A minibinder against an actinomycete polyketide cyclase family protein

The surface covered by the binder lay along a helical stretch near the target's C-terminus and extended onto a neighbouring loop and a short turn between strands. It mixed small and aromatic residues with charged ones. The target was a polyketide cyclase/dehydrase/lipid transport protein from Actinomycetes. All structures and changes in binding described here were computed, and none was measured in a laboratory.

Target sequence: MNVVLTGKLTVARPPEQAFELFTARGEERWVPGWQPRFPAPAPDDSAPGTVFETSADGRTTTWVVADRTPGRRVRYARVLPGVTAGTVTVELAEGAGGHSDVTVTYELTALTAAAEPELREFAAGYAGMLRHWSDAIAAALTEMDGGE

Starting binder: MSPSVRAYRRLRRAARLFQRGKISRREFLRAYRAYLRASGLEDYSTEESFRAFLYFLFPPALERFRDD

Predicted starting complex, target first:
């Protein structure tokens, strides 16, 4: 089972600034509980070849930065062993009023038949997830501006 | 601050309180539904959608939610 899921959100920053929200460390600003761990030193955490790990629900995902165009695009390969593997691509374009139009694409393959129900549920909820991302990012940006 | 962002901030606080055992599962779900109403996402009110939401944004709350 393979899915290709594309959705869009708007970020209230120009692409060069908005890009920084989608790096491994940048996601800490708006994803509660996101704690990337770097097995090797990674001062540039979006450099192609960078490896990091995250954990959720007792499971560890390994991420590798596959490619990057600063301020415009970053692509991750990701593996959740025994569950899913694939890519996440974030692309940014200049939008209206100094905002960014952000396109997020998940391409995932279920690694076992037992993982297929979870992948179907992820696919069914994908558009809602991106709306949640948009509100989480907006909250974080307001807090940065307001000193919360 | 838009109503959806304000409701998201309340939901984020509810998630942290739930992780700490300070509010019930039902109180947490009420905050989620209030957020869905404020954001126009009532179609995402299923438990499956809520678990997916927690998985990405609030993983420790997901662990506790399944234990309750």
């Amino acid at each position: 089972m393979n899915v290709v899921l594309t959705g869009k959100l708007t970020v209230a920053r120009p692409p060069e600034q908005a890009f920084e929200l989608f790096t491994a460390r940048g996601e800490e600003r708006w994803v509660p509980g996101w704690q990337p761990r770097f097995p090797a030193p990674a001062p540039d955490d979006s450099a192609p070849g960078t490896v990091f790990e995250t954990s959720a629900d007792g499971r560890t995902t390994t991420w590798v930065v596959a490619d990057r165009t600063p301020g415009r695009r970053v692509r991750y390969a990701r593996v959740l062993p025994g569950v899913t593997a694939g890519t996440v691509t974030v692309e940014l374009a200049e939008g209206a009023g100094g905002h960014s139009d952000v396109t997020v694409t998940y391409e995932l393959t279920a690694l076992t038949a037992a993982a297929e129900p979870e992948l179907r549920e992820f696919a069914a909820g994908y558009a809602g997830m991106l709306r949640h991302w948009s509100d989480a990012i907006a909250a974080a940006l307001t807090e940065m501006d307001g000193g919360e | 601050m838009s109503p959806s962002v304000r409701a998201y901030r309340r939901l984020r606080r509810a998630a942290r309180l739930f992780q700490r055992g300070k509010i019930s599962r039902r109180e947490f779900l009420r905050a989620y539904r209030a957020y869905l109403r404020a954001s126009g996402l009532e179609d995402y009110s299923t438990e499956e959608s809520f678990r997916a939401f927690l998985y990405f944004l609030f993983p420790p709350a997901l662990e506790r939610f399944r234990d309750d």

The binder had four helices and 68 residues, so any higher residue number belongs to the target. Its first two helices lay against the target between Arg131 and Glu143. Its third and fourth reached Glu121, His132 and Trp133, as well as the target's Pro32 loop and its turn around Asp57. Every substitution was in the binder, and each mutant was built on and compared with the incumbent, the best design up to that point.

The first mutant combined V5A, F56Y and E63A, and predicted affinity fell sharply. In helix 1, Ala5 only grazed Ala138 and Ala139, where valine had packed. In helix 3, Tyr56 kept phenylalanine's contact with Trp133, added the target's Val31, Trp34 and Met129, and hydrogen bonded to its Glu27. However, the binder's Tyr55 lost its packing on the target's turn. Position 63 made little contact either way. The losses may have outweighed the gains, though no single substitution could be blamed.

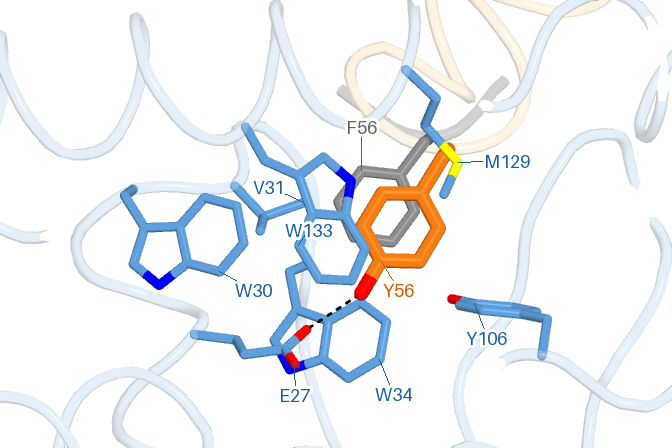
F56Y near the target's Glu27, Met129 and Trp133, with the old side chain in gray, the new one in orange and target residues in blue. The close-ups each come from a single predicted structure, whose polar contacts are dashed; a bond that most other predictions lack is treated as absent in the text.

With V5E, Y35V and F56L, predicted affinity fell. The binder adopted a different pose, with Glu5 near the like-charged Asp44 of the target and Leu56 on Ala77, Ala85 and Gly86. In helix 2, Tyr35 had packed on His132 and Asp135 and hydrogen bonded to the latter, whereas valine made no lasting contact. Removing that ring and hydroxyl plausibly helped unseat the binder.

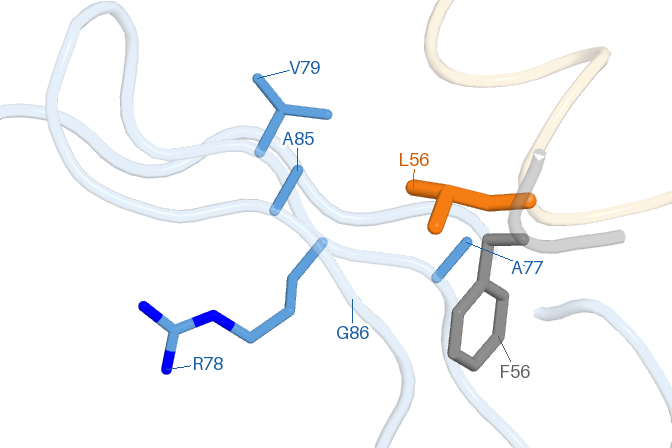
F56L near the target's Ala77, Ala85 and Gly86, with the old binder laid onto the new pose.

A52F with P60G left predicted affinity about the same. Neither original residue had a stable contact. Phe52 now reached from helix 3 to Phe122, while Gly60 in helix 4 stayed out of contact and the binder's Tyr55 lost its hydrogen bond to the target's Arg59. A gain and a loss may have cancelled, and the incumbent stayed.

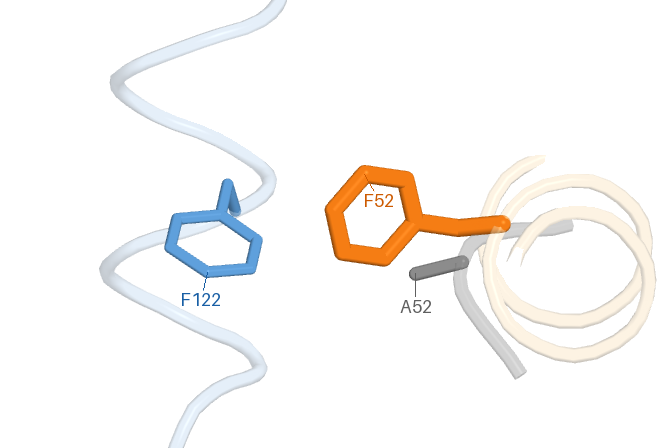
A52F beside the target's Phe122.

Predicted affinity dropped steeply for R9D with Y35R, and the binder could not be placed reliably. Arg9 had packed on Ala139 and formed salt bridges with Glu143 and Glu148, so aspartate would put a negative charge opposite acidic partners. Arginine at 35 removed the ring from His132 and could bring a positive charge near Arg131. Either might have been disruptive.

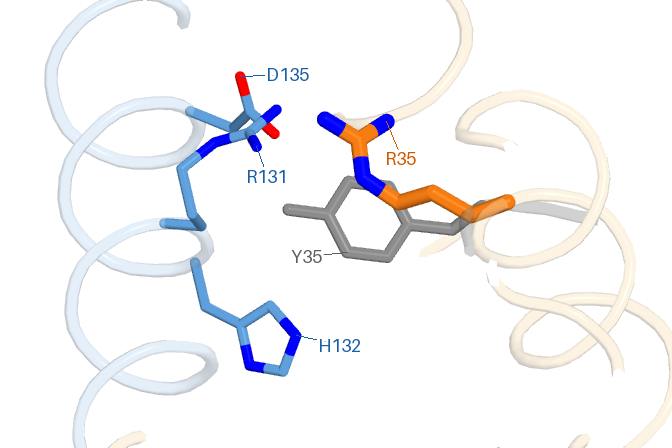
Y35R near the target's Arg131, His132 and Asp135, with the mutant laid onto the earlier design's pose.

The triple mutant Y32F, R51G and L57N lowered predicted affinity. The binder's positions 32 and 51 had little or no contact. Leu57, in helix 3, had packed on the target's Val31 and His132; asparagine packed on and hydrogen bonded to His132 but gave up Val31. The binder's Tyr8 gained packing on His132 as Tyr35 lost it. The new hydrogen bond apparently did not pay for the other changes.

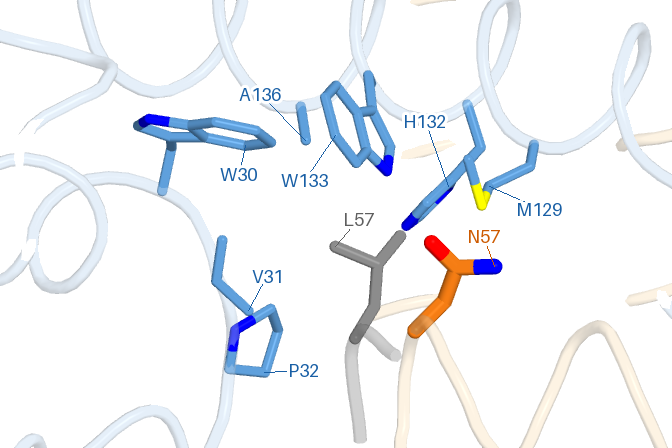
L57N near the target's Val31, His132 and Trp133.

L36P and F58L together produced a large fall in predicted affinity. The binder's Leu36 had only brushed His132, but proline lacks a backbone NH and could have distorted helix 2. In the loop after helix 3, Phe58 had rested on the target's Pro32, a contact leucine did not keep. The binder's Tyr44 and Tyr55 also lost packing, suggesting a wider disturbance.

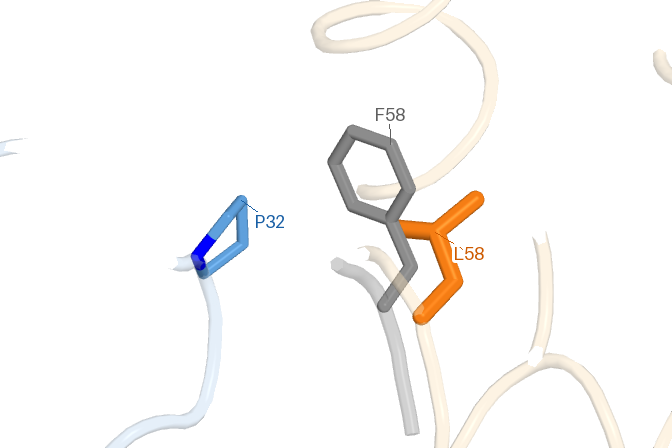
F58L beside the target's Pro32.

When L57N was tested alone, predicted affinity fell. Leucine's packing on the target's Val31 and His132 gave way to glancing contacts with its Pro32, His132 and Trp133. This isolated a cost at position 57, probably because a polar amide suited these largely nonpolar surroundings less well than leucine.

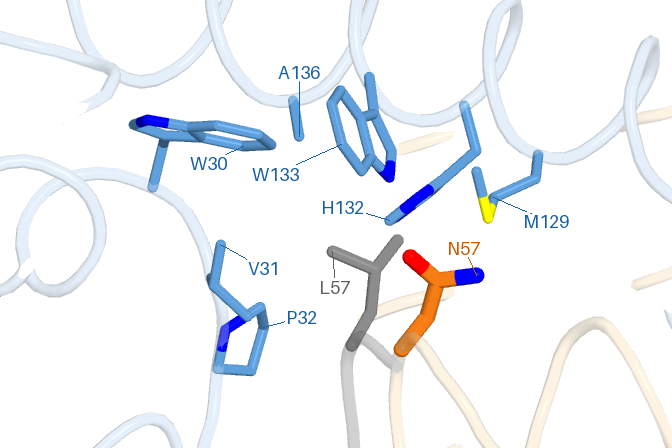
L57N among the target's Val31, Pro32, His132 and Trp133.

Y8F made no clear difference to predicted affinity and was not kept. In helix 1, the ring still packed on Asp135 and Ala136, although it lost Ala139, and the binder's Ser39 lost a backbone hydrogen bond to Arg131. The hydroxyl seemed dispensable in this background.

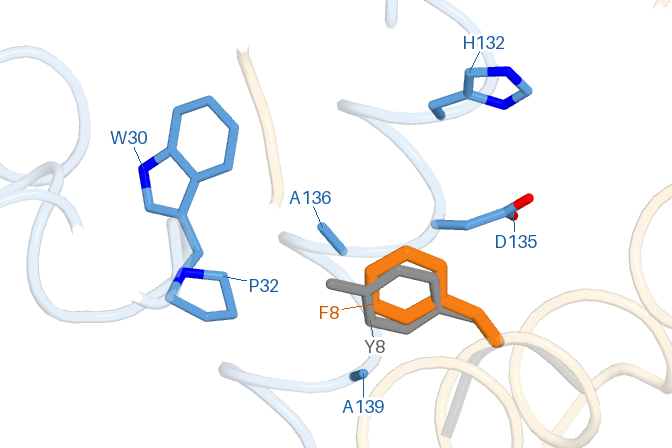
Y8F near the target's Asp135, Ala136 and Ala139.

With E48D, A52F and F56Y, predicted affinity rose, and this mutant became the incumbent. Phe52 covered Phe122, Gly125 and Met129, which alanine had not reached. Tyr56 packed on Phe122 and Met129 in place of phenylalanine's contact with Trp133. Asp48 sat near the like-charged Glu121, hardly an obvious benefit. Since A52F and F56Y had each appeared before without improvement, the rings may have worked as a pair, although their earlier companions could have masked a gain.

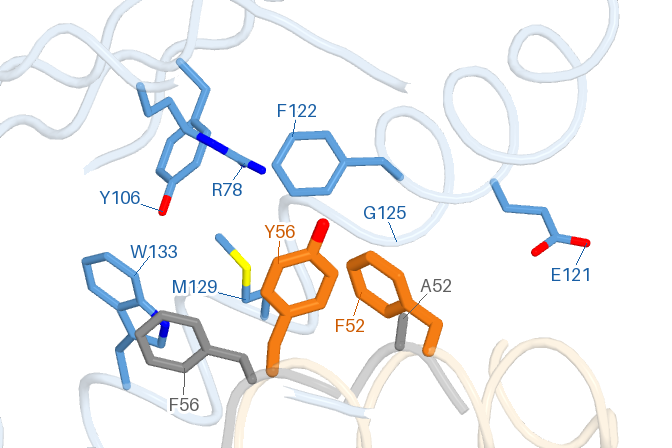
F56Y and A52F near the target's Phe122, Gly125 and Met129.

S4N, Y35Q and P60W sent predicted affinity far down, leaving no dependable pose. The binder's Ser4 and Tyr35 had both hydrogen bonded to Asp135, and its Pro60 now lay on the target's Gly33. Disturbing both partners of Asp135, or forcing a bulky tryptophan against that loop, could explain the fall.

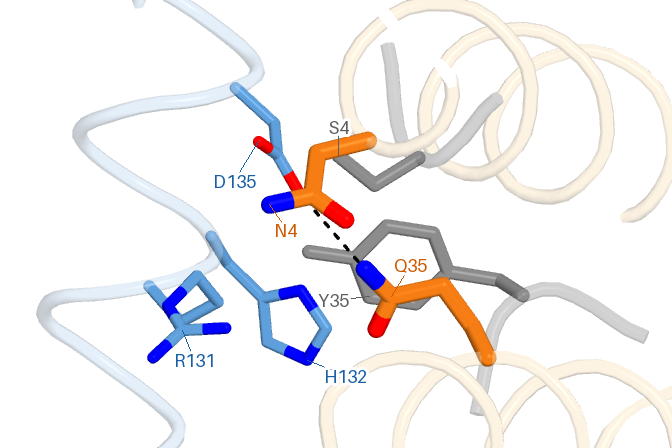
Y35Q and S4N near the target's Arg131, His132 and Asp135.

Predicted affinity was essentially unchanged by L41V. In the loop after helix 2, valine retained leucine's packing on Gly128 and Arg131 and added His132, while the binder's Tyr44 lost Gly125. Either branched hydrophobic residue appeared adequate, and the incumbent kept leucine.

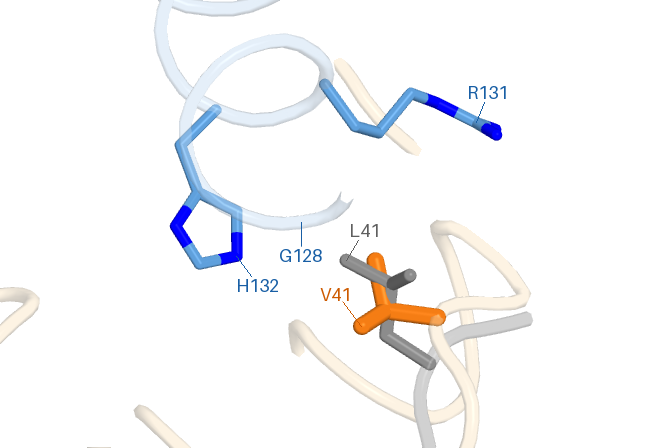
L41V near the target's Gly128, Arg131 and His132.

F52A with F53M reduced predicted affinity. Met53 still packed on His132, as phenylalanine had, but Ala52 lost Phe122, Gly125 and Met129. The binder's Tyr56 left Phe122 for Trp133 and a hydrogen bond to the target's Glu27, resembling its arrangement in the first mutant. This supported the idea that the ring at 52 helped position Tyr56, though a cost from F53M could not be excluded.

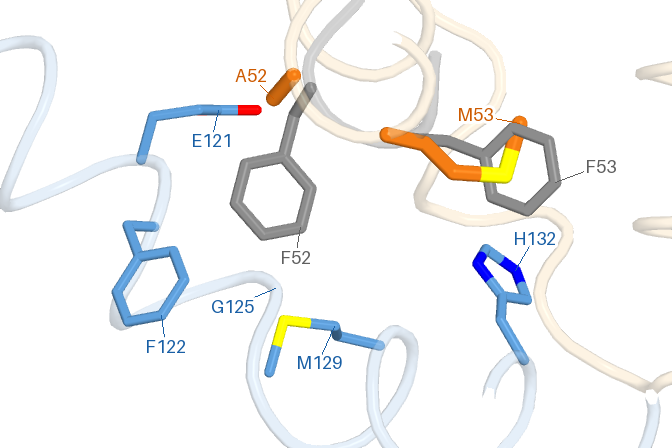
F52A and F53M near the target's Phe122, Gly125, Met129 and His132.

The single substitution F52Y brought a fall in predicted affinity. Tyrosine packed on Glu121 and Phe122 but no longer on Gly125 or Met129, and a new hydrogen bond from the binder's Tyr35 to His132 did not compensate. The hydroxyl probably drew the ring away from the nonpolar patch.

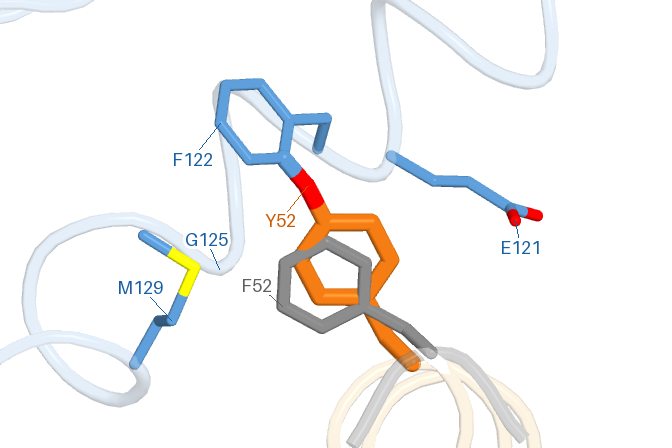
F52Y near the target's Glu121, Phe122, Gly125 and Met129.

Y55R raised predicted affinity and was carried forward. In helix 3, tyrosine had packed on the target's Ala56, Asp57 and Arg59 and hydrogen bonded to the last. Arginine lost all of this and sat near the like-charged Arg59, so its own contacts did not explain the rise. The benefit may have been indirect: the binder's Phe52 added Glu121, its Tyr56 lost Met129 but hydrogen bonded to Glu118, and its Asp48 no longer sat close to Glu121.

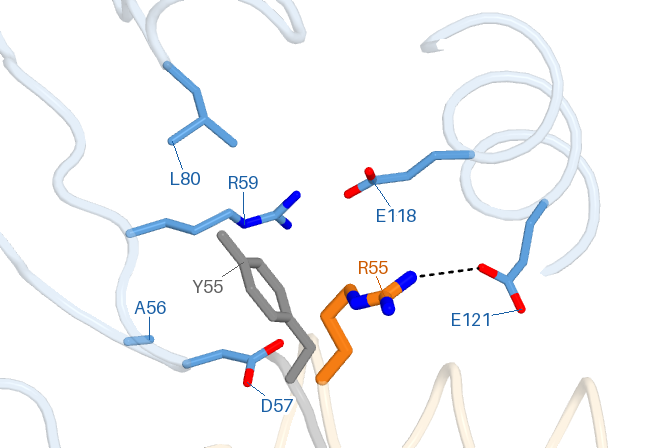
Y55R near the target's Asp57, Arg59, Glu118 and Glu121.

For S4F, L11H and L57T, predicted affinity fell heavily, and the pose became uncertain. The binder's Ser4 had been hydrogen bonding to Arg131 and Asp135, which a phenylalanine side chain cannot do. Its Leu11 had scarcely met the target, but Leu57 had packed on Met129 and His132. A smaller, polar threonine there may have repeated the problem seen with asparagine.

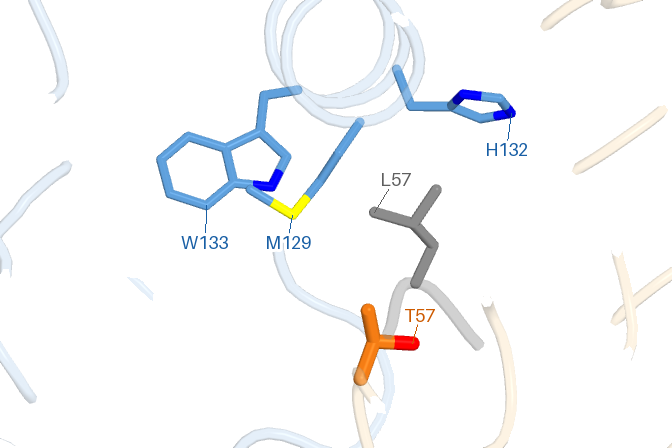
L57T near the target's Met129, His132 and Trp133, with the mutant laid onto the earlier design's pose.

Y35W, D48I and F58H gave a steep decline in predicted affinity. Trp35 kept a hydrogen bond to Asp135 and packed on Arg131 and His132, Ile48 packed on Glu121, and His58 stayed on the target's Pro32. Elsewhere, the binder's Arg9 lost its salt bridge to Glu143 and its Tyr44 lost packing on Gly128. The bulkier tryptophan may have shifted the helices, but the contacts accounted poorly for so large a fall.

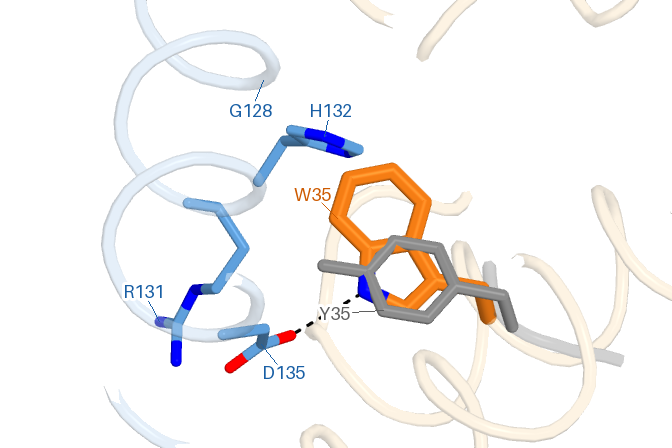
Y35W near the target's Gly128, Arg131, His132 and Asp135.

S39A with F58Y increased predicted affinity, giving a new incumbent. Ala39 kept serine's packing on Arg131 without the backbone hydrogen bond. Tyr58 remained on the target's Pro32, now joined by the binder's Pro60, while its Tyr44 lost Gly125. Alanine may have stabilized helix 2, or tyrosine may have seated the loop better; the two were not separated.

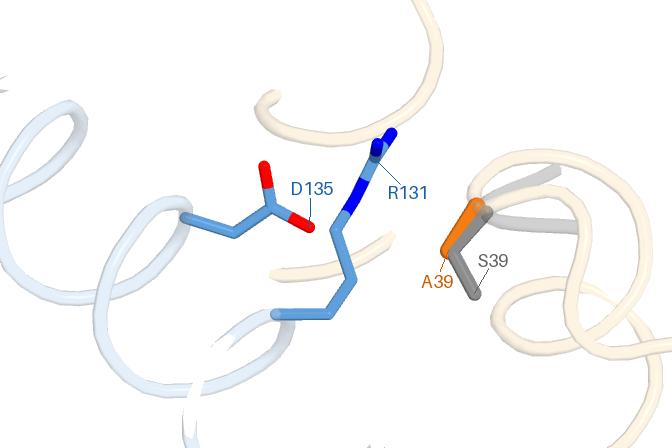
S39A near the target's Arg131 and Asp135.

Predicted affinity declined with Y8F, D48R and L62V. Tyr8 had by now been packing on His132, which phenylalanine lost while keeping Asp135, Ala136 and Ala139. Position 48 made no persistent contact before or after, and valine at 62, like leucine, packed on the target's Asp57. Because Y8F had been neutral earlier, either the background mattered or the other substitutions carried the cost.

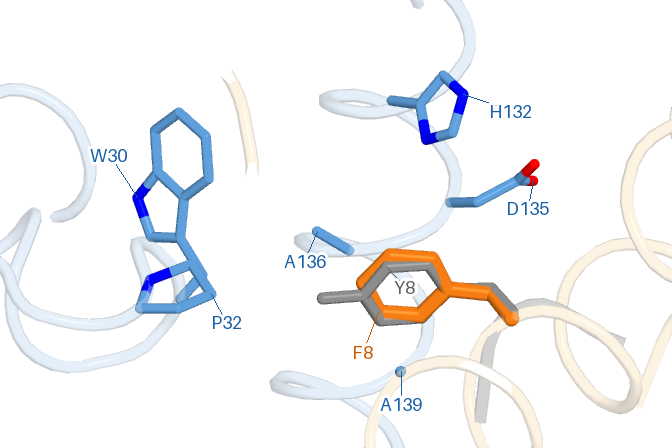
Y8F near the target's His132, Asp135, Ala136 and Ala139.

P60G and L62V, both in helix 4, lowered predicted affinity. Glycine only skimmed the target's Pro32 and Gly33, where proline had packed, while valine kept the contact with its Asp57. The binder's Arg12 and Tyr44 gained contacts, but its Tyr8 lost His132. Proline may have mattered more now that it touched the target, although L62V, present in both mutants that contained it alongside a fall, was also a suspect.

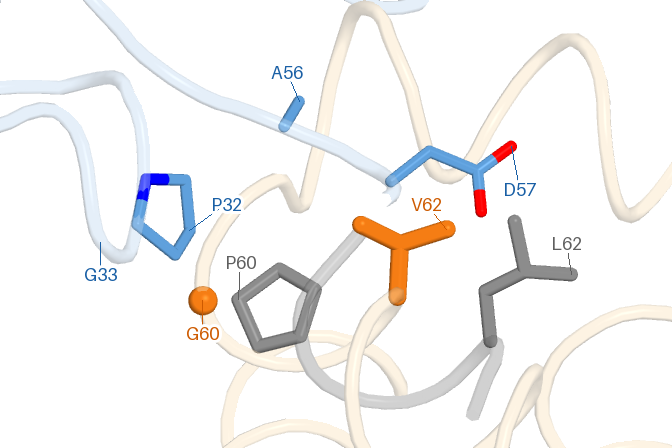
P60G and L62V near the target's Pro32, Gly33, Ala56 and Asp57.

The best design overall carried S39A, E48D, A52F, Y55R, F56Y and F58Y. Its predicted affinity was far above that of the start, and its interface was modelled with confidence. In this complex the binder's Arg55 formed a salt bridge with Glu121, a possible reason for arginine's advantage, while remaining near the target's Arg59.

Final binder: MSPSVRAYRRLRRAARLFQRGKISRREFLRAYRAYLRAAGLEDYSTEDSFRFFLRYLYPPALERFRDD

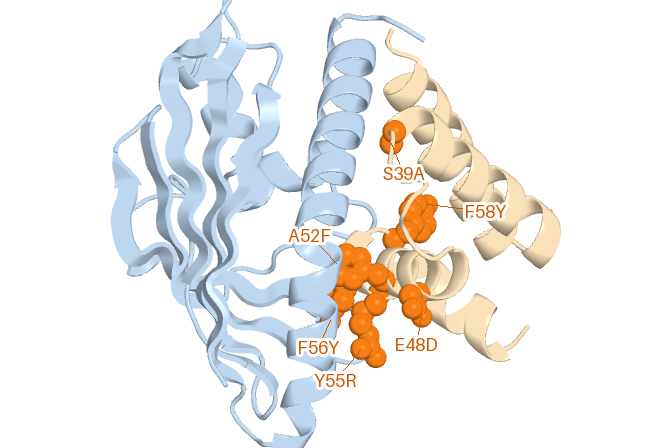
The whole final complex, with the target in pale blue, the binder in pale orange and side chains that differ from the start as orange spheres.

Taken together, the predictions favored nonpolar cover on the target's Phe122, Gly125, Met129 and His132, with polar partners around it. On the binder, that meant phenylalanine at 52, accompanied by Tyr56 and Phe53, and leucine at 57. Arginine was preferred to tyrosine at 55. Ser4 and Tyr35 supplied hydrogen bonds to Asp135, Val5 and Tyr8 covered the nearby alanines, and Arg9 and Arg12 paired with Glu143. Tyr58 and Pro60 rested on the target's Pro32 loop, with Leu62 and Arg66 at its Asp57.

The clearest things to avoid, each predicted from a single substitution, were tyrosine at binder position 52 and asparagine at 57. The predictions also disfavored every mutant that replaced Tyr35 or Ser4, reversed the charge at 9, put proline at 36, shortened Leu62 to valine, or placed leucine or histidine at 58, although those changes were only tested in combination with others.